User: A tryptophan sits in a loop near the C-terminus of this target, a bacterial DUF4258 domain-containing protein. How does the starting nanobody meet it?

Target sequence: MKRQRWPEWWDWELELSPHLFKRMVDRGFSELDLRMMLEHSRGYRPDIVEGQWVIVTSHRRRTWEVIVEPDFDAERLVVITAYPCWES

Starting nanobody: QVQLVETGGGLVQAGGSLRLSCVASGGTSSIKTIGWFRQAPGKERDFVAGIFWYDSSTYYQDSVKGRFTISRDNAKNTVYLQMNSLKPEDTAVYYCKALVPASTGTGDVENVWGRGTLVTVSS

Modelled complex:
Amino acid sequence: MKRQRWPEWWDWELELSPHLFKRMVDRGFSELDLRMMLEHSRGYRPDIVEGQWVIVTSHRRRTWEVIVEPDFDAERLVVITAYPCWES
Amino acid sequence: QVQLVETGGGLVQAGGSLRLSCVASGGTSSIKTIGWFRQAPGKERDFVAGIFWYDSSTYYQDSVKGRFTISRDNAKNTVYLQMNSLKPEDTAVYYCKALVPASTGTGDVENVWGRGTLVTVSS
């Protein structure tokens, strides 16, 4: 069993960055796909970039990661990017 | 900037084995994943096997599962692809790819590709 402990910021309102919309086109996912990826995440870990987190998930039967940054001042979860782990 | 160099390709008989190496250099502490991909003539580049840098967990394309093994030597910054029970349909140029943080510093990612190494499996 993979136990998922949610951090304080997990349920905060999402903020979708302008760069994310470009990645939706480039990497072929919609805002609905993004929300589903977050809702069905398998786990999370701190990212290499300080203050950011990696959310591990699936999309179209492939492993994807979503990078988020909690904004504690605004109580919003900024979505930085999303990408498939194993595509060219 | 991360750089990748593949070695170990060559000609081998069906049923044989080869081990490919992908040596990473430059900024290797920032690598998120390393994956092997292959491209047969006239086809698109397809995923073969991958490894997550943070926990060394592995993933495989179904057609190579049980025959190929991806592994990592942290001390040498090297990822291996052990290819056993090779078939003519495994003939391709094999590429190593790293997923790394983008140079923009935003937390986005970008791909870094090696030059590729040719594997030919004769019947």

Advisor: Numbering each chain sequentially, that is target Trp86, which lies against binder Thr33, Phe37, Phe47, Phe52 and Tyr59. Binder Lys32 forms a salt bridge with target Asp47, and binder Asp108 pairs with target Arg23 and Arg27. All structures and binding changes here are computed predictions, with nothing measured at the bench.

User: Each round alters the nanobody and is compared with the reference, the best design so far. What does N111S do in CDR3?

Advisor: Asn111 only grazes target Glu87 and Ser88. The substitution brings a predicted gain and becomes the reference. Serine grazes the same pair, but the pose shifts, bringing binder Lys32 and Thr33 onto target Tyr83 and loosening some packing on Trp86. The local contacts don't explain the gain.

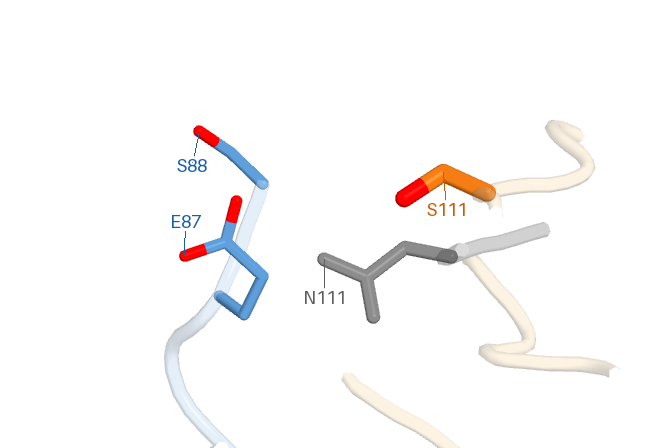
N111S beside target Glu87 and Ser88, with the old side chain gray, the new one orange and target residues blue. Dashes in these pictures mark polar contacts in a single prediction; the text follows the consensus of the predictions, so the two can differ.

User: What about F52V/Y54K/Y59S/L99D?

Advisor: In CDR2, Phe52 covers target Thr63 to Glu65 and Tyr83 to Cys85, Tyr54 lies on target Arg45, and Tyr59 contacts target Arg62, Cys85 and Trp86. CDR3's Leu99 meets target Tyr83 and Glu87. The predicted loss is large, with no reliable pose. Removing three rings while placing like charges near Arg45 and Glu87 offers several possible causes.

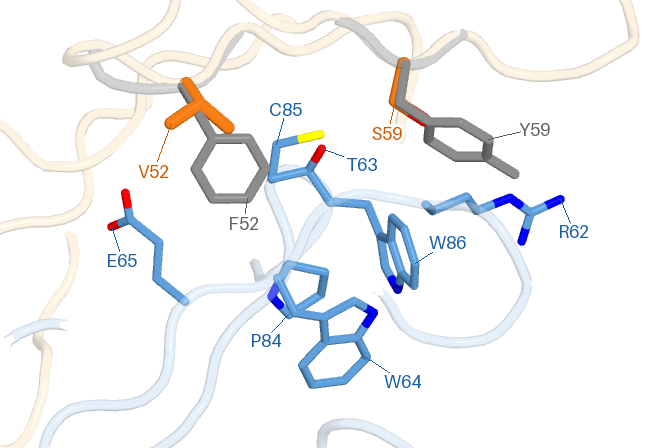
F52V and Y59S near target Arg62, Thr63, Glu65, Cys85 and Trp86.

User: And G105S, at a CDR3 glycine with no lasting target contact?

Advisor: It is predicted to impair binding severely. Serine finds no partner either, while binder Thr33 and Phe52 leave target Tyr83. The loop may need glycine's flexibility in this design.

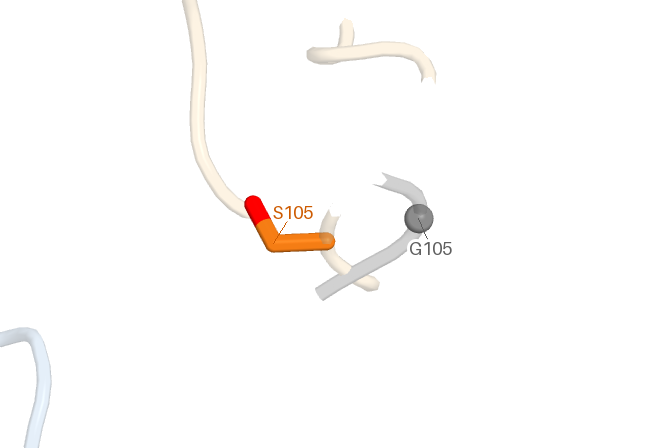
G105S, with no target residue close enough to draw.

User: How does K32F/F52S/Y54W/P101V fare?

Advisor: Lys32 in CDR1 pairs with target Asp47 and packs on Tyr83. Phe52 and Tyr54 cover the target's strands, and Pro101 in CDR3 brushes target Ile48. A large predicted loss follows, and no dependable pose emerges. Losing both a salt bridge and Phe52's broad packing may be responsible.

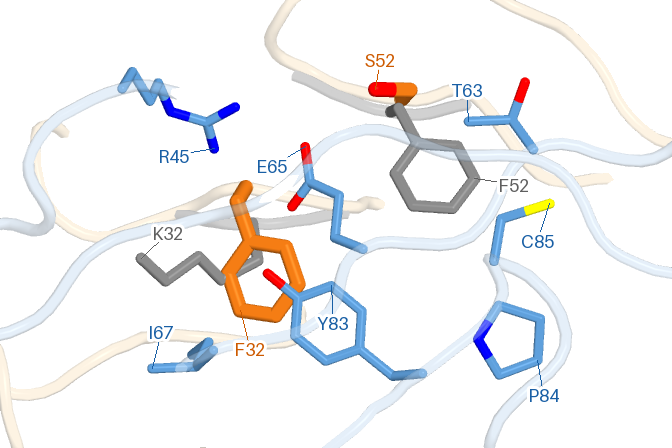
K32F and F52S near target Arg45, Thr63, Glu65 and Tyr83.

User: Gly50 in CDR2 just reaches target Cys85. What happens with G50I?

Advisor: Binding is predicted to suffer badly, and the complex has no trustworthy pose. Isoleucine branches right beside the backbone, a shape that may fit poorly here.

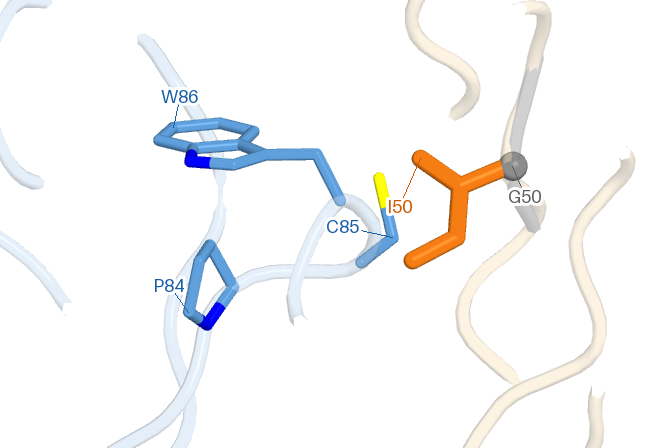
G50I beside target Pro84, Cys85 and Trp86.

User: Ser57, also in CDR2, hydrogen-bonds to target Thr63. What of S57R?

Advisor: That gives a large predicted loss. Arginine makes no steady contact, and binder Phe47 and Phe52 lose packing on target Cys85 and Tyr83, respectively. A long, charged side chain seems a poor replacement for the short hydroxyl.

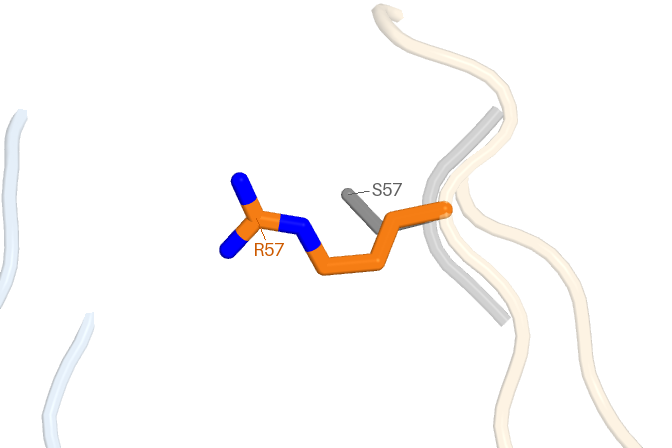
S57R, with no target residue within drawing range.

User: What does K32R/G50W/P101R/S103P do?

Advisor: Lys32 bridges to target Asp47, Gly50 and Pro101 have only glancing contacts, and Ser103 in CDR3 has no steady one. Together the substitutions are predicted to improve binding, making this the reference. In a shifted pose, Arg32 pairs with both target Asp47 and Glu65 and hydrogen-bonds to Tyr83. Trp50 lies against target Trp86, so bulk itself is acceptable there. Arg101 pairs with target Asp47, hydrogen-bonds to Gln52 and packs on Ile48 and Ile67, while Pro103 meets target Ile48 and Val49. Arginine's broad charged tip plausibly suits this acidic patch, but no single substitution can take the credit.

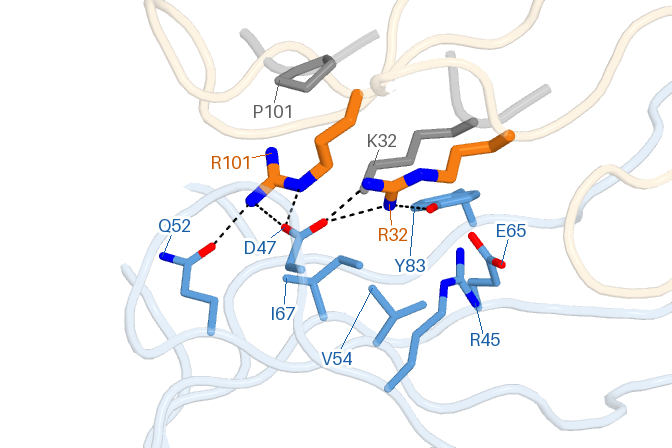
K32R and P101R among target Asp47, Gln52, Glu65, Ile67 and Tyr83.

User: And S30D/R32N/F52S/L99F?

Advisor: Ser30 in CDR1 skims target Ile48, and Arg32 holds both acids. Phe52 now covers target Val56, Thr63, Glu65 and Cys85, and Leu99 meets target Tyr83 and Cys85. The result is a large predicted loss without a credible pose. Asparagine cannot form salt bridges and serine offers little packing, so both may contribute.

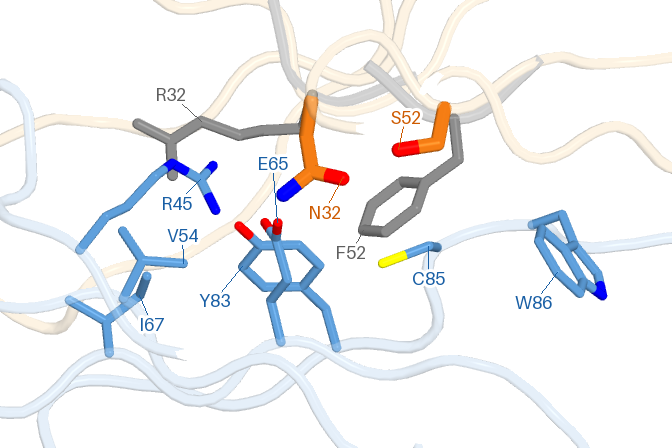
R32N and F52S near target Glu65, Tyr83, Cys85 and Trp86.

User: What comes of W50G/P103S/T104G/T106S?

Advisor: Trp50 packs on target Trp86, and Pro103 on target Ile48 and Val49. In CDR3, Thr104 has no steady partner and Thr106 grazes target His19 and Arg23. This set is predicted to impair binding. Ser106 settles against His19, but Gly50 hardly reaches Trp86 and Ser103 loses contact. The missing nonpolar packing is a likely cause.

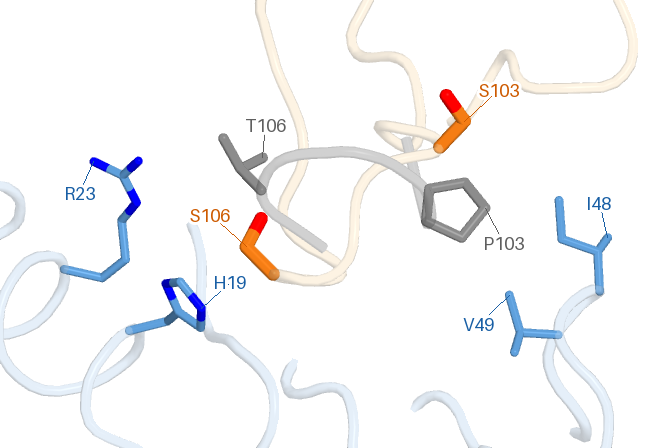
T106S and P103S near target His19, Arg23, Ile48 and Val49.

User: Both binder arginines pair with target Asp47. How does R32K/R101L turn out?

Advisor: The predicted loss is large, and no pose is convincing. Lysine keeps the charge at 32, whereas leucine at 101 can supply neither the salt bridge nor the hydrogen bond to target Gln52. That makes R101L the likelier cause, though it isn't isolated here.

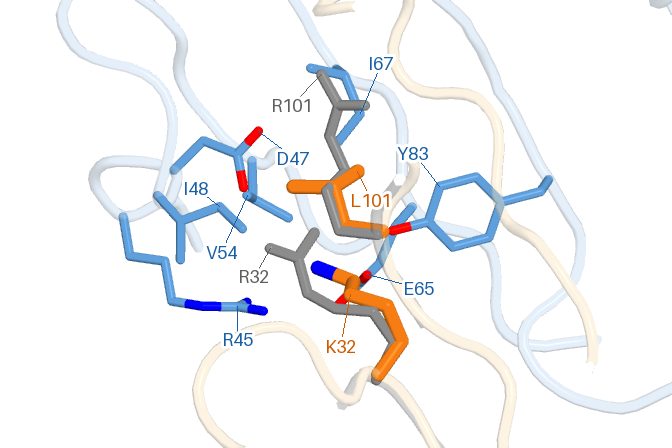
R32K and R101L around target Asp47, Ile48, Glu65 and Tyr83.

User: Tyr54 rests on target Arg45 and Val56. What about Y54G?

Advisor: It yields a predicted loss. Glycine keeps neither contact, suggesting that a ring lying across the arginine and valine provides useful packing.

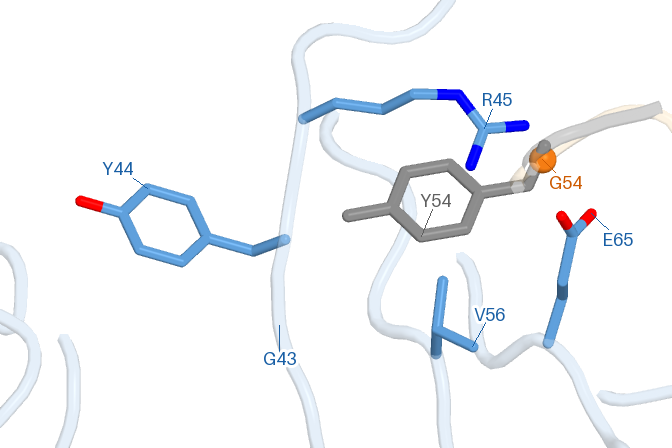
Y54G near target Arg45, Val56 and Glu65.

User: And Y54F/D108N?

Advisor: Tyr54 has those same partners, while CDR3's Asp108 pairs with target Arg23 and Arg27 and hydrogen-bonds to Thr81. Predicted binding falls sharply. Phe54 preserves the packing, but Asn108 only brushes Arg23. The lost negative charge beside the target's basic helix probably matters most.

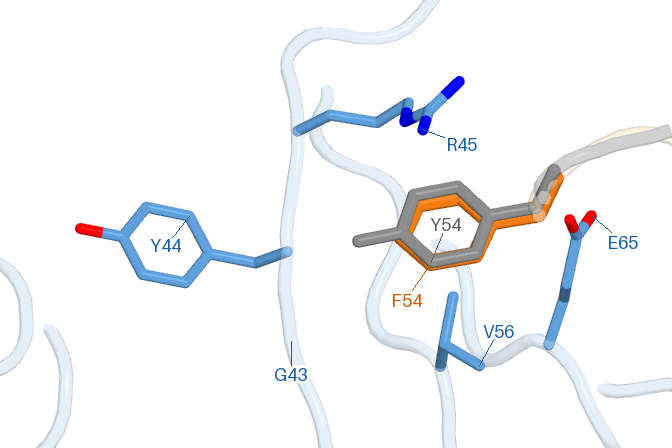
Y54F near target Arg45, Val56 and Glu65.

User: Thr106 lightly touches target His19 and Arg23. What does T106S do alone?

Advisor: Predicted binding is essentially unchanged, and the reference stays. Serine still grazes Arg23, so threonine's methyl group seems to matter little.

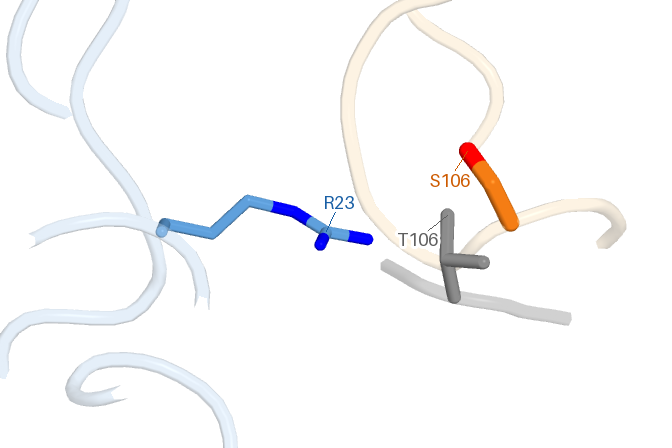
T106S beside target Arg23.

User: How about F52L/G105S?

Advisor: Phe52 covers target Val56, Thr63, Glu65 and Cys85, and Gly105 has no steady partner. The pair produces a predicted gain and becomes the reference. Leu52 packs on target Thr63, Cys85 and Trp86. Backbone hydrogen bonds form from Ser105 to target Gln52 and from Thr106 to target Arg23, though binder Lys97 loses a salt bridge to target Glu87. G105S alone gave a large predicted loss earlier, so its effect apparently depends on its surroundings, or Leu52 outweighs it.

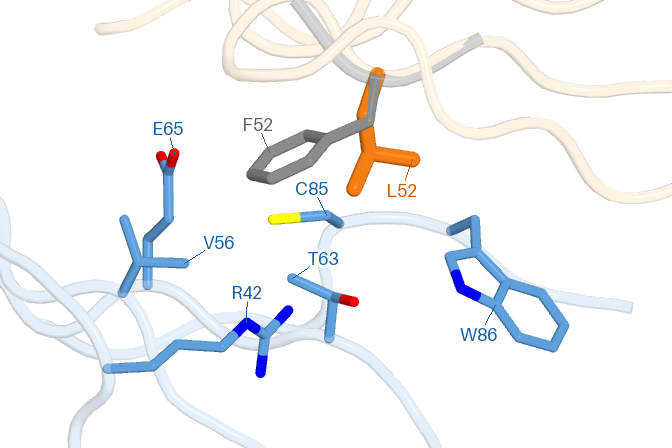
F52L among target Val56, Thr63, Cys85 and Trp86.

User: What happens with R32V/L99F/G107N/D108E?

Advisor: Arg32 and Asp108 carry salt bridges, Leu99 packs on target Tyr83, and Gly107 in CDR3 skims target Arg23, Ile80 and Thr81. A large predicted loss results, with no reliable pose. Valine cannot pair with the target's acids, and the three larger side chains may crowd CDR3.

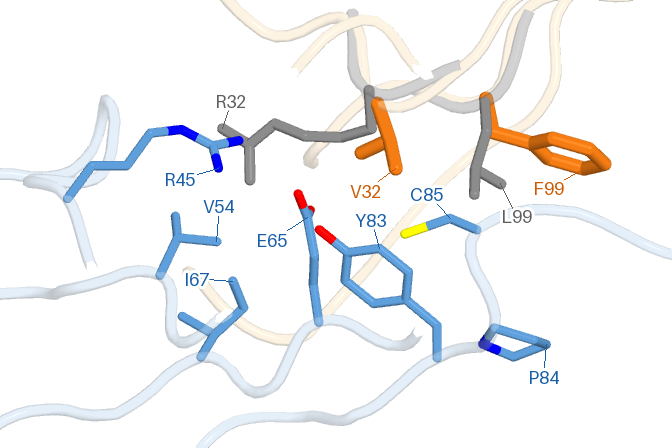
R32V and L99F near target Glu65, Tyr83 and Cys85.

User: And R32K/W50G/L52F/T104S?

Advisor: Arg32 reaches target Asp47, Glu65 and Tyr83. Trp50 packs on target Trp86 and hydrogen-bonds to the Glu87 backbone, Leu52 meets target Thr63, Cys85 and Trp86, and Thr104 grazes target Val49. The combination is predicted to impair binding. Lys32 loses the Glu65 bridge and Tyr83 hydrogen bond, Gly50 scarcely meets Trp86, and Phe52 misses Thr63. Ser104 changes little, so the cost probably lies among the other three.

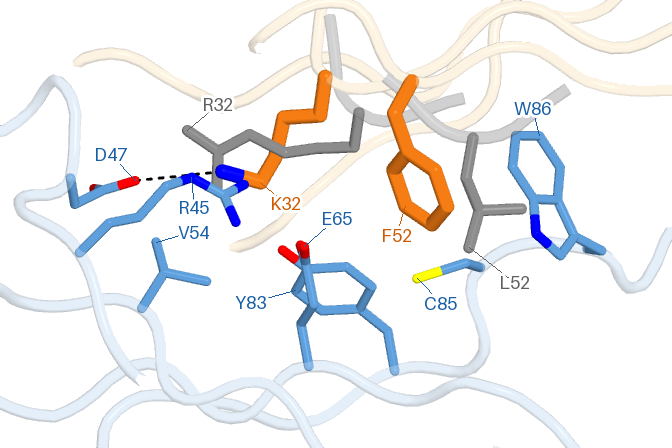
R32K and L52F near target Asp47, Glu65, Tyr83 and Trp86.

User: What of S30E/Y54R/S105G/V109D?

Advisor: Ser30 brushes target Ile48, Tyr54 lies on target Arg45 and Val56, Ser105 bonds to target Gln52, and CDR3's Val109 packs on target Tyr83. The predicted loss is severe, leaving no dependable pose. Arg54 might repel Arg45, and Asp109 would put a charge against an aromatic ring.

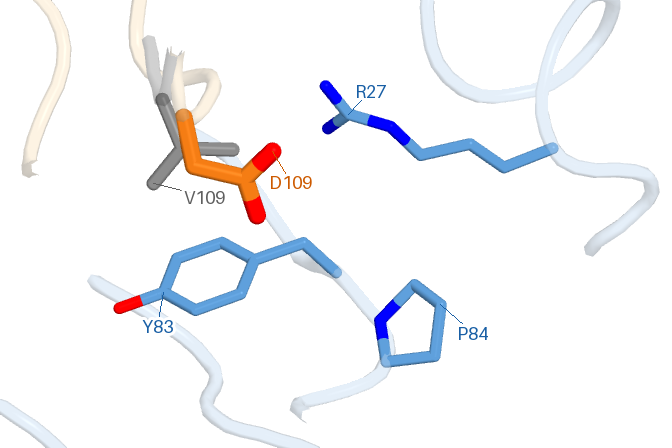
V109D near target Arg27, Tyr83 and Pro84.

User: Arg101 contacts target Asp47, Ile48 and Gln52. What does R101G do?

Advisor: This one substitution causes a large predicted loss, with no credible pose. Glycine removes the charge, hydrogen bonding and packing together, which suggests that this design leans heavily on Arg101.

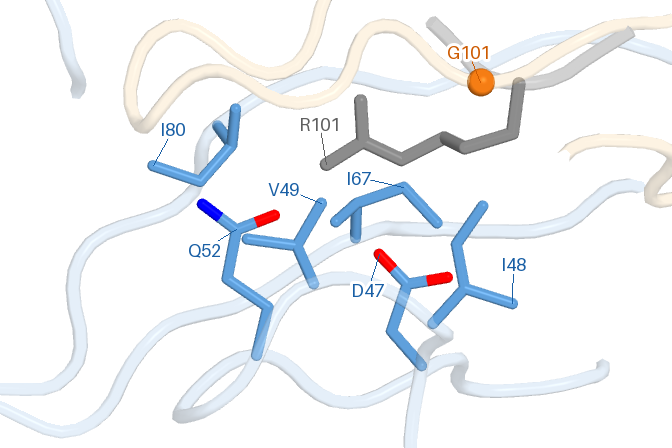
R101G near target Asp47, Ile48, Gln52 and Ile67.

User: And S30L/R101H/T106Y/D108Q?

Advisor: Ser30 skims target Ile48, Arg101 pairs with target Asp47, Thr106 meets target His19 and Arg23, and Asp108 pairs with target Arg23 and Arg27. The set is predicted to impair binding greatly, and no pose is trustworthy. Histidine is mostly neutral and glutamine is uncharged, so salt bridges in both places probably disappear.

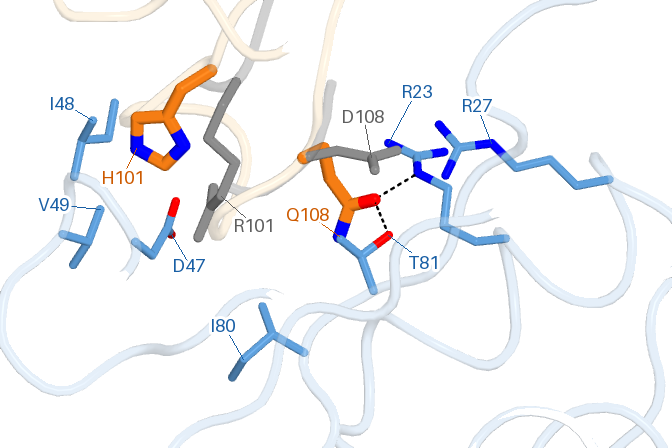
R101H and D108Q near target Arg23, Arg27, Asp47 and Thr81.

User: Which design comes out best overall?

Advisor: The one carrying K32R/G50W/F52L/P101R/S103P/G105S/N111S, which has a confidently modelled interface and a large predicted gain over the start.

Final nanobody: QVQLVETGGGLVQAGGSLRLSCVASGGTSSIRTIGWFRQAPGKERDFVAWILWYDSSTYYQDSVKGRFTISRDNAKNTVYLQMNSLKPEDTAVYYCKALVRAPTSTGDVESVWGRGTLVTVSS

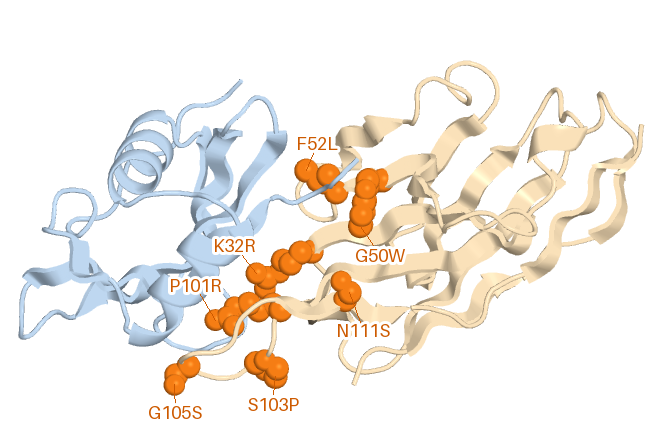
The whole final complex, with the target pale blue, the binder pale orange and side chains that differ from the start as orange spheres.

User: So what does this target want from a binder?

Advisor: The predictions favor matching charges in two places: arginines at binder 32 and 101 facing target Asp47, with Arg32 also reaching Glu65, and aspartate at binder 108 facing target Arg23 and Arg27. Of these, only Arg101 is tested on its own.

They also favor nonpolar packing: tryptophan at 50 and leucine at 52 against target Trp86, an aromatic ring at 54 over target Arg45 and Val56, and Leu99 and Val109 on target Tyr83. Binder position 106 accepts serine or threonine, while the choice at 105 seems to depend on context.

The predictions argue against neutralizing the salt bridges, removing the ring at 54, and placing isoleucine at 50 or arginine at 57. Putting charges into the nonpolar contacts also looks unfavorable, though that evidence comes only from combined substitutions.